Target, a bacterial DUF6504 domain-containing protein (possibly a single domain of it): MYQDMDEPVEVVALFEKHKMKPVRFRWNGRIYKISEVTGDWLTDIGNYKIHHYAVVDSSSNFFQLTYDERQTIWIISKIWVE

Starting design, a 71-residue minibinder: QSPYLVITIEQERRLRKAYQEAVKRGESPKEALKRLLKEIVGATAEEKDDNTVKAVNKKGEEATLPVAAFQ

This is the structural model for those sequences.
Amino acid sequence: MYQDMDEPVEVVALFEKHKMKPVRFRWNGRIYKISEVTGDWLTDIGNYKIHHYAVVDSSSNFFQLTYDERQTIWIISKIWVE
Amino acid sequence: QSPYLVITIEQERRLRKAYQEAVKRGESPKEALKRLLKEIVGATAEEKDDNTVKAVNKKGEEATLPVAAFQ
């Protein structure tokens, strides 16, 4: 099941053909290499958008990350717990 | 060139509330998400895999969402 979070994370993102995708993030002193972005969607807040990414790391752990376009910050918003 | 499906903050709040209520009543999470994307966002969703749906609206704008996106 997913657990809700609301913590800043450090993210390395790739920009390709006007799209951004996260490729690696650091959370709680540990680095997570993203092997697949399994989902992406946008929420419109009026003046800017929140980007959502569902990702799988190299150990098959599942996370959801968000990027706030205005504040230019990344947040880990959900983690999957067995 | 591929337009993203954009969900307004109001639609997201309605979707999250309705999804949580439906799942609590025992509705399948996947079926609840597909139904509510259609009802609230106007996007038709189809299964991509066991935990993911692909949603497309009438304008061809797309999103890929985990089944638990609004849990």
């Amino acid at each position: 099941m997913y657990q809700d979070m609301d913590e800043p994370v450090e993210v390395v993102a790739l920009f390709e053909k006007h799209k951004m995708k996260p490729v690696r993030f650091r959370w709680n002193g540990r680095i997570y290499k993203i092997s697949e972005v399994t989902g992406d969607w946008l929420t419109d807040i009026g003046n800017y958008k929140i980007h959502h990414y569902a990702v799988v790391d190299s150990s098959s752990n599942f996370f959801q990350l968000t990027y706030d376009e205005r504040q230019t910050i990344w947040i880990i918003s959900k983690i999957w717990v067995e | 060139q591929s337009p993203y499906l954009v969900i307004t903050i109001e639609q997201e709040r309605r979707l999250r509330k309705a999804y949580q209520e439906a799942v609590k009543r025992g509705e399948s999470p996947k079926e609840a998400l597909k139904r509510l994307l259609k009802e609230i966002v106007g996007a038709t969703a189809e299964e991509k895999d066991d935990n993911t749906v692909k949603a497309v609206n009438k304008k061809g704008e797309e999103a890929t969402l985990p089944v638990a996106a609004f849990q």

The site lay on the target's β-strands, centred on the stretch from T38 to D44. Binder I7 and I9 made backbone hydrogen bonds along target L42 and D44, while binder Y4 and V6 rested against L42 and binder E12 hydrogen-bonded to target T43. The binder's C-terminal segment formed a second patch: T64 paired with the backbone of target D40, and A63, L65, P66 and A69 gathered around target W41.

All structures and binding effects described here were predicted by computation, and none was measured. Each mutant was made from, and compared with, the best design up to that point, called the parent.

## Mutant 1: positions 64 and 65

T64N/L65F strengthened the modelled interaction and became the parent. In the binder's fourth strand, N64 kept the backbone hydrogen bond to target D40 but gave up threonine's contact with G39. F65 lay against target W41, as leucine had, and elsewhere binder L5 gained a backbone hydrogen bond to target L42. An aromatic ring may suit the broad tryptophan face better, although the two substitutions were not tested apart.

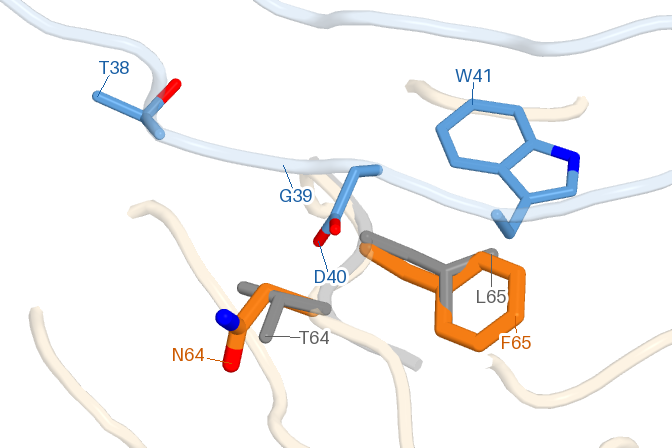
T64N/L65F, with old side chains in gray, new ones in orange and target T38, G39, D40 and W41 in blue. Dashes in these pictures mark polar contacts in a single prediction; the description keeps to bonds found in a majority of the models.

## Mutant 2: positions 7, 12 and 71

With I7T/E12D/Q71M, predicted affinity was far lower, and the parent was kept. Binder I7 had paired with the backbone of target L42 and D44 and touched T43, binder E12 had hydrogen-bonded to T43, and the backbone of binder Q71 had bonded to target K78. The mutant could not be placed reliably on the target, so there were no new contacts to show which substitution was responsible.

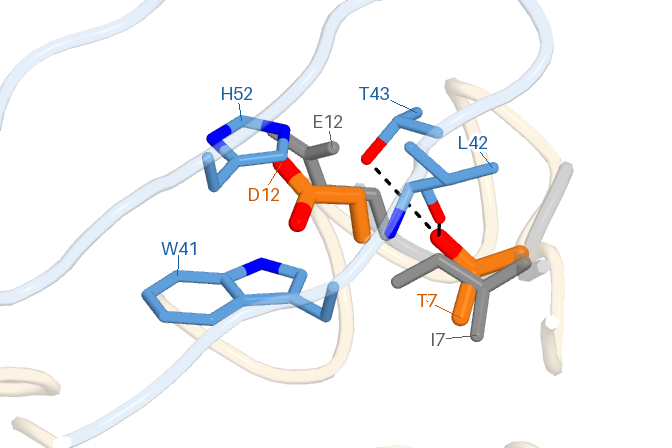
I7T and E12D beside target W41, L42, T43 and H52.

## Mutant 3: positions 12 and 65

E12Q/F65R was much less likely to bind, by the model, and was dropped. No dependable binding geometry emerged. Glutamine could in principle have kept glutamate's hydrogen bond to target T43, whereas arginine put a charge where F65 had covered target W41. That mismatch is a plausible cause, but the lost charge at binder position 12 may also have mattered.

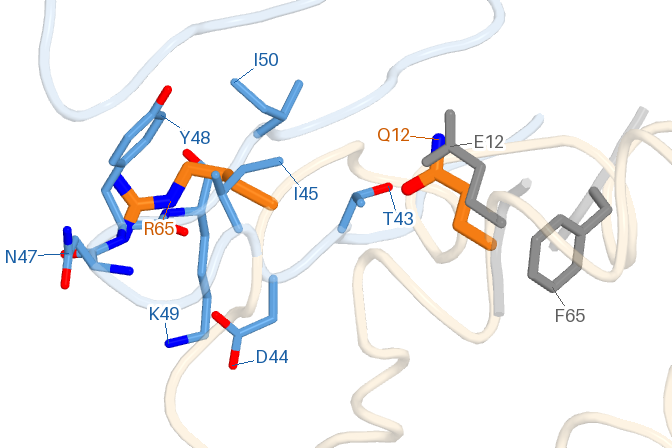
E12Q/F65R laid onto the parent's pose, with target T43, D44, I45 and N47 to I50.

## Mutant 4: positions 6, 12 and 66

V6Y/E12Y/P66F made the modelled interaction far weaker, leaving the parent in place. Binder V6 had sat against target L42, D44 and K49, E12 against target T43, and P66 against target W41 and A54. With an aromatic ring at each position, the complex became uncertain. The rings may have been too bulky for an interface where the backbones approached so closely.

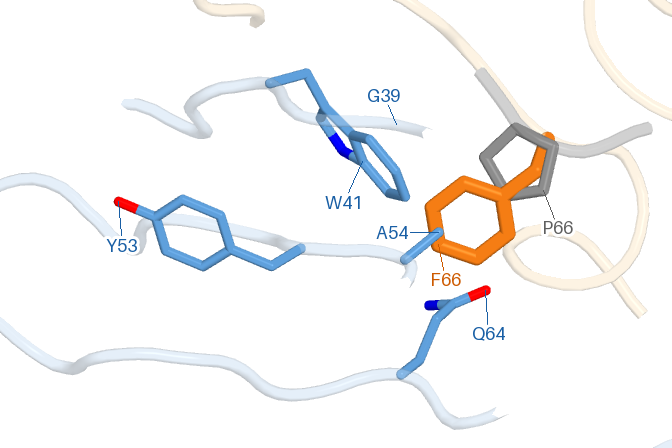
P66F overlaid on the parent's pose, near target G39, W41, Y53, A54 and Q64.

## Mutant 5: positions 6 and 9

Predicted affinity fell with V6L/I9V, and neither substitution was retained. Leucine lengthened the side chain facing target L42, D44 and K49, while valine shortened the one touching target T43 and I45. Both changes were conservative, yet the model found no convincing placement, which suggests that shape mattered here as well as hydrophobicity.

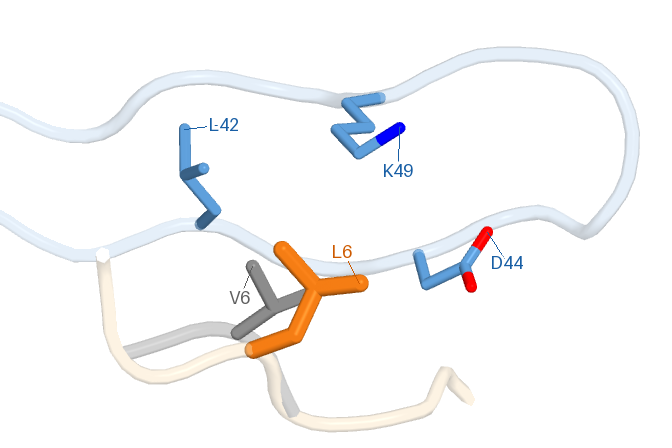
V6L with target L42, D44 and K49.

## Mutant 6: positions 4 and 69

Y4F/A69L gave a weaker modelled interaction and was set aside. Binder F4 still touched target K19 and L42 but, lacking the tyrosine hydroxyl, no longer reached D40. L69 met target W41 as alanine had, and binder N64 gained a hydrogen bond to target D40. The cost may have come from losing a polar group near D40 or from adding bulk beside W41.

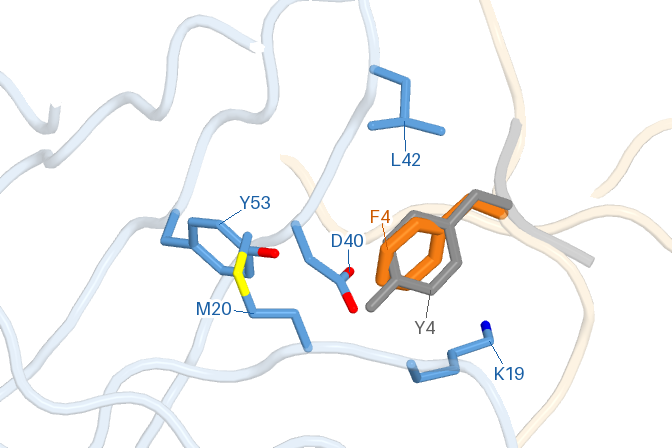
Y4F among target K19, M20, D40, L42 and Y53.

## Mutant 7: positions 4 and 6

Y4R/V6T raised predicted affinity, and both substitutions were carried forward. Binder R4 left target K19, stayed against L42, and formed a salt bridge with D40 and hydrogen bonds to H51 and Y53. T6 kept valine's contacts with target L42 and D44 but not with K49. Arginine's long stem and charged tip suit a leucine bordered by an acid and polar rings, which probably explains the gain, although T6 may have contributed.

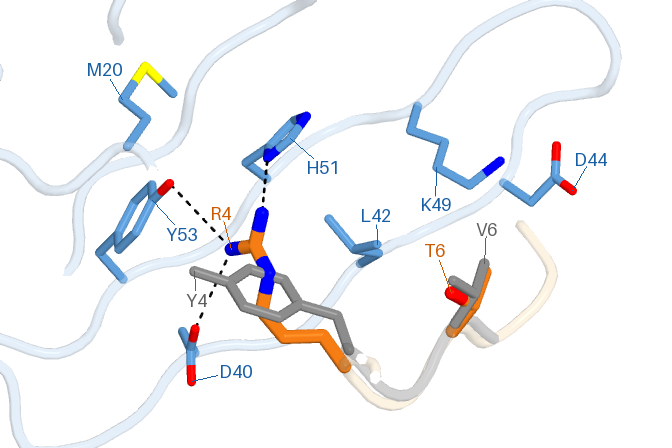
Y4R/V6T facing target D40, L42, D44, K49, H51 and Y53.

## Mutant 8: positions 6 and 9

By the model, T6P/I9V was less likely to bind, so the parent stood. P6 only grazed target L42 and D44. V9 touched target I45 but lost isoleucine's contact with T43 and its backbone hydrogen bond to D44. Proline generally fits poorly within a strand, and either substitution could have loosened the pairing between the chains.

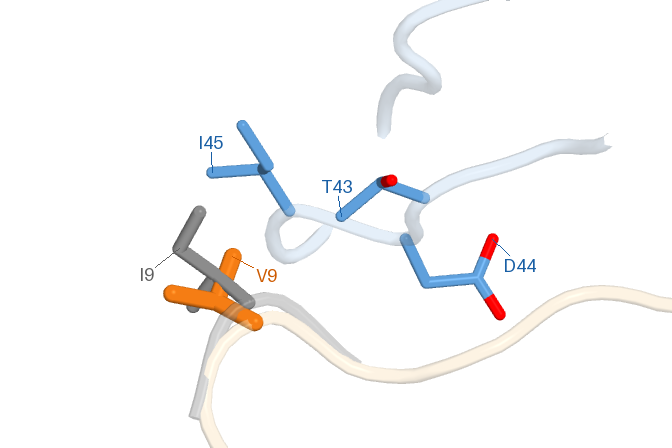
I9V next to target T43, D44 and I45.

## Mutant 9: positions 12, 30 and 68

The modelled interaction grew stronger with E12D/K30L/A68L, which became the parent. Where binder A68 had touched target Y2, L68 lay against F62 and W80, an aromatic surface well suited to leucine. D12 kept the hydrogen bond to target T43, and binder position 30 had no lasting contact with the target before or after.

Binder I7 also gained contact with target T43, and P66 with target T38 and G39, while N64 lost its backbone bond to target D40. The new hydrophobic contact is the likeliest source of the improvement, but it was not isolated.

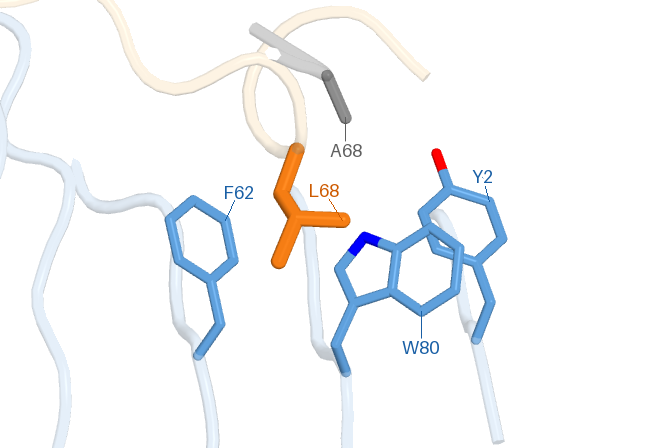
A68L with target Y2, F62 and W80.

## Mutant 10: positions 5 and 68

L5R/L68R sharply lowered predicted affinity and was discarded. The model gave no trustworthy complex. Binder L5 had bonded to target L42 through its backbone, which arginine could also offer, but L68 had used its side chain to cover target F62 and W80. A charged group was probably a poor replacement there, though R5 cannot be cleared.

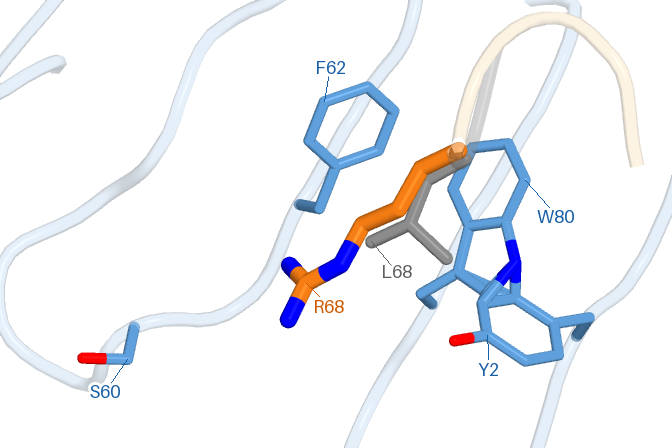
L68R near target Y2, S60, F62 and W80.

## Mutant 11: positions 6 and 12

T6V/D12F left the design far less likely to bind, by the model, and the parent was unchanged. The binder's position on the target became uncertain. Valine had been accommodated at position 6 in earlier parents, so suspicion falls mainly on F12, whose large nonpolar side chain could not reproduce aspartate's hydrogen bond to target T43.

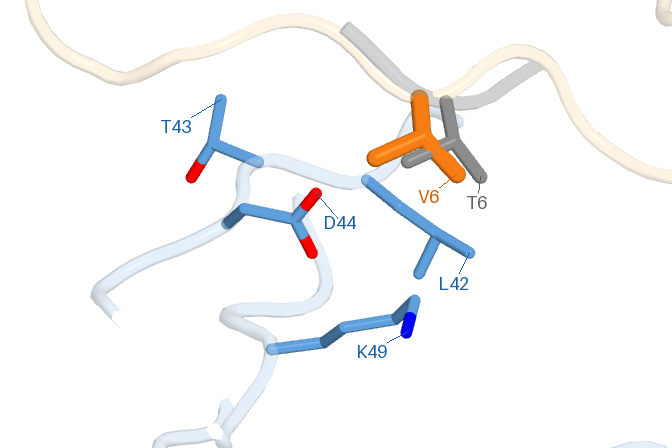
T6V alongside target L42, T43, D44 and K49.

## Mutant 12: positions 6 and 68

T6I/L68I weakened the modelled interaction and was not kept. I6 touched target K49 in addition to L42 and D44, and I68 still met target F62 and W80. The losses appeared elsewhere: binder R4 no longer rested on target H51, and P66 came away from target W41 and F62. Small changes in size and branching may have shifted how the binder sat.

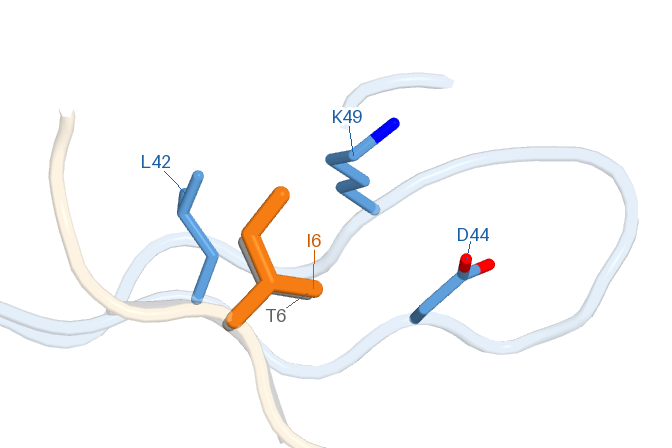
T6I against target L42, D44 and K49.

## Mutant 13: positions 9, 16 and 69

Predicted affinity was much lower for I9N/R16K/A69S, so the parent remained. N9 kept the backbone bond to target D44 but moved from T43 to I45, and K16, like arginine, hardly reached the target. S69 exchanged alanine's contact with target W41 for hydrogen bonds to target Y2 and Q64.

Binder R4 lost its packing against target D40 and H51 and its hydrogen bond to Y53, and binder D49 came near the similarly charged target E36. The new polar bonds apparently did not make up for these changes.

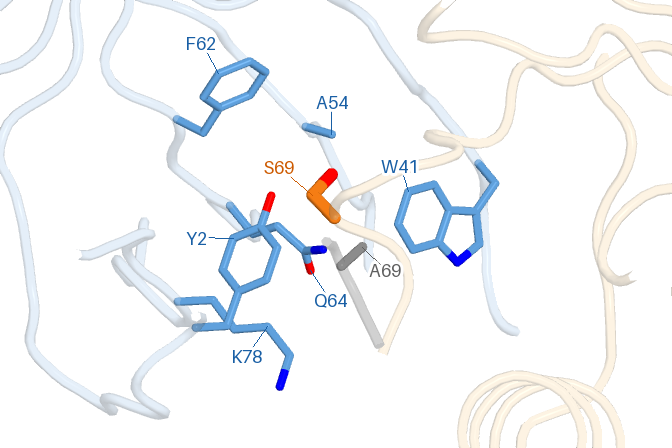
A69S amid target Y2, W41, A54, F62, Q64 and K78.

## Mutant 14: positions 6 and 71

T6A/Q71L produced a far weaker modelled interaction and was dropped. A6 touched target L42 but no longer D44, and L71 left target W80 to lie against Y2, with a backbone bond to K78. Binder N64 regained its backbone bond to target D40, but binder I7, I9 and D12 all stopped packing against target T43. That loosening may account for the size of the loss.

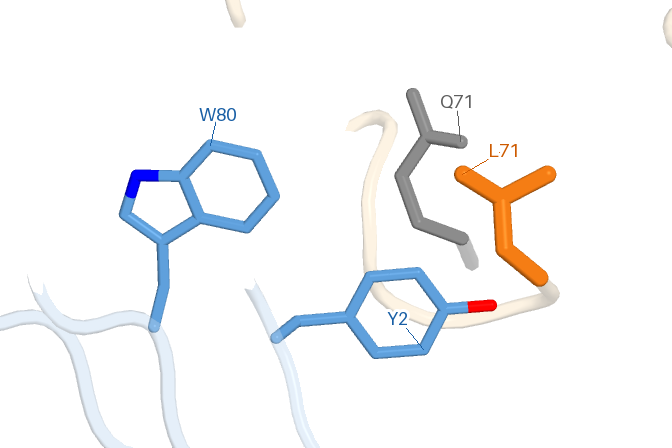
Q71L with target Y2 and W80.

## Mutant 15: positions 12, 63 and 69

D12E/A63G/A69G left predicted affinity essentially unchanged and did not replace the parent. E12 hydrogen-bonded to target H52 as well as T43. Both glycines lost contact with target W41, though G69 made a backbone bond to target Q64. Binder R4 moved from target H51 toward M20 and Y53, and binder S2 gained a backbone bond to target K19. Gains and losses seem to have balanced.

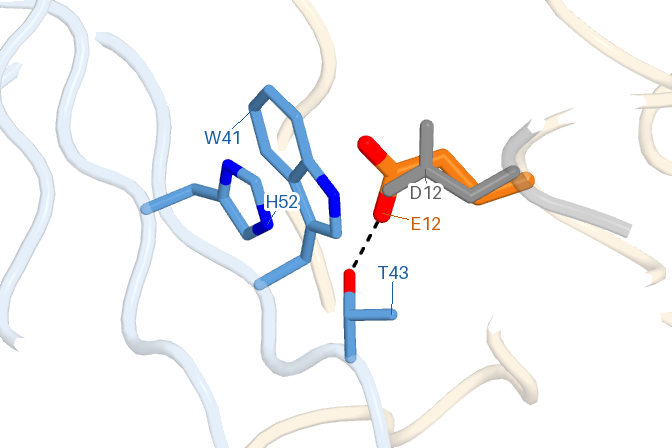
D12E beside target W41, T43 and H52.

## Mutant 16: positions 9, 66 and 69

The model rated I9M/P66L/A69G much less likely to bind, and it was set aside. No reliable arrangement of the two chains was found. In the parent, P66 had nestled among target T38, G39, W41, A54 and F62, and I9 had held target T43 and D44. Since A69G had been tolerated in the previous mutant, losing the compact proline or the branched isoleucine is the more probable cause.

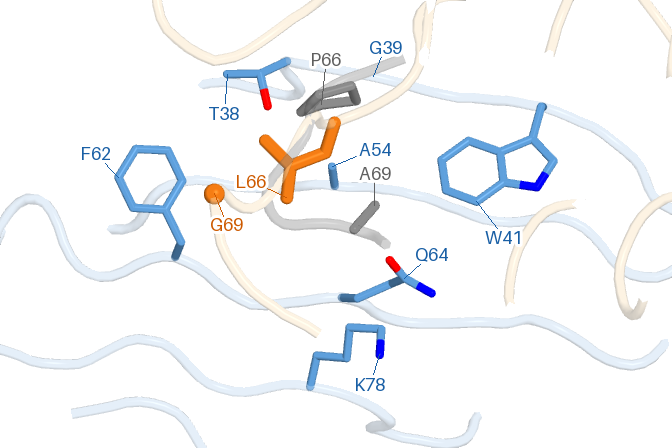
P66L and A69G with target T38, G39, W41, A54, F62 and Q64.

## Mutant 17: positions 63 and 68

With A63K/L68V, the modelled interaction became far weaker, and the parent was retained. The mutant had no well-defined bound position. Lysine put a long, charged side chain where alanine had fitted against target W41, and valine may have been too short to span target F62 and W80.

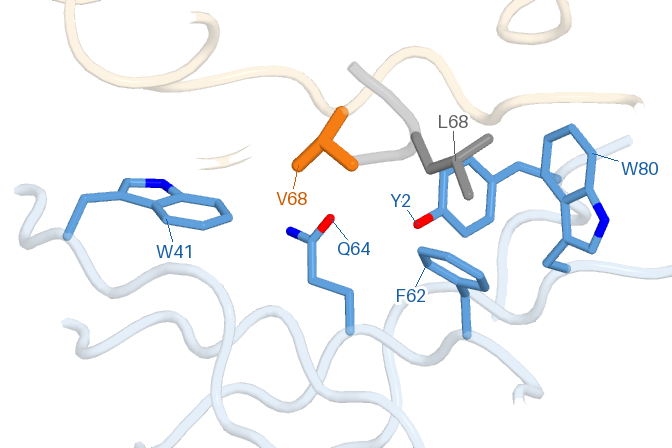
L68V near target Y2, W41, F62, Q64 and W80.

## Mutant 18: positions 5, 12 and 68

L5F/D12N/L68Y brought a large drop in predicted affinity and was not carried forward. F5 preserved the backbone bond to target L42, but N12 lost the hydrogen bond to target T43, and Y68 met target W80 without F62. Binder I7, A63 and P66 also lost contact with target T43, W41 and T38, respectively, suggesting a poorer fit across both patches.

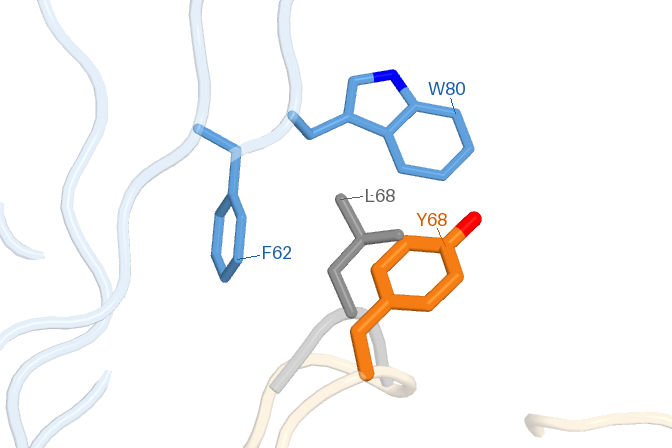
L68Y with target F62 and W80.

## Mutant 19: positions 12 and 64

D12N/N64I was far less likely to bind, by the model, and the parent stayed. N12 hydrogen-bonded to target W41 instead of T43. I64 touched target G39 and restored the backbone bond to D40, and binder R16 gained a salt bridge with target D4. However, binder I9 lost its backbone bond to target D44, R4 its packing on target H51, and P66 its contact with target T38. Both mutants containing D12N lost the T43 hydrogen bond, which implicates that substitution without isolating it.

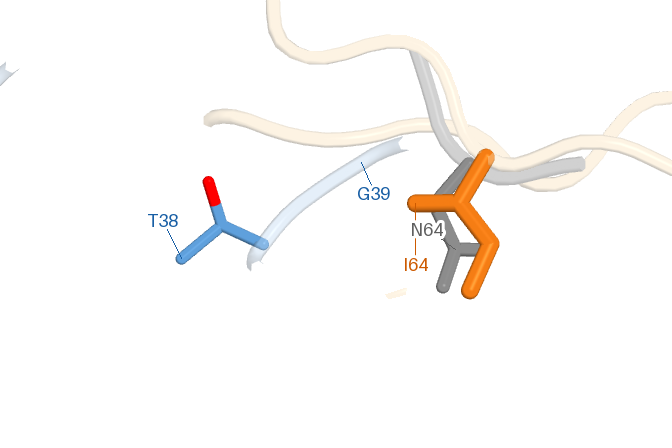
N64I beside target T38 and G39.

## The resulting design

The best design overall was mutant 9: QSPRLTITIEQDRRLRKAYQEAVKRGESPLEALKRLLKEIVGATAEEKDDNTVKAVNKKGEEANFPVLAFQ

It carried Y4R/V6T/E12D/K30L/T64N/L65F/A68L. Its predicted affinity was far higher than that of the starting design, and its interface was modelled with confidence.

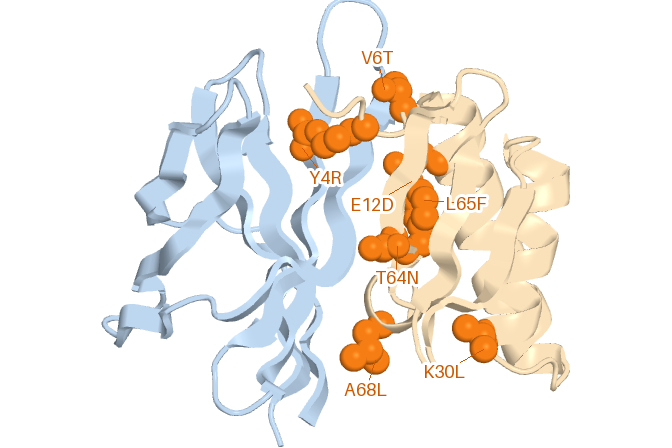
The whole final complex, with the target in pale blue, the binder in pale orange and side chains that differ from the start as orange spheres.

## What the target wants

The predictions favored a binder that paired its backbone with target L42 and D44, through positions 5, 7 and 9, while covering target W41 with a second, largely nonpolar patch. Every mutant combined substitutions, so the preferences at single positions are inferences.

Along the paired strand, the favored binder had arginine at 4 to engage target D40, H51 and Y53, threonine at 6, and isoleucines at 7 and 9 against target T43. Position 12 did best as an acid, either aspartate or glutamate, hydrogen-bonded to T43. In the second patch, the predictions favored phenylalanine at 65 and proline at 66 against target W41, small residues at 63 and 69, and leucine at 68 across target F62 and W80. Binder L30 and N64 came along with improvements but had no clear role at the final interface.

The predictions argued against positive charges at binder positions 63, 65 and 68, aromatic or neutral amide side chains at 12, and replacements for I9 or P66. Even close relatives of T6 and L68 appeared only in mutants with lower predicted affinity once those residues were in place. Extra hydrogen bonds at the margins did not rescue the modelled interaction when the central contacts around target W41, T43 and D44 were broadly loosened.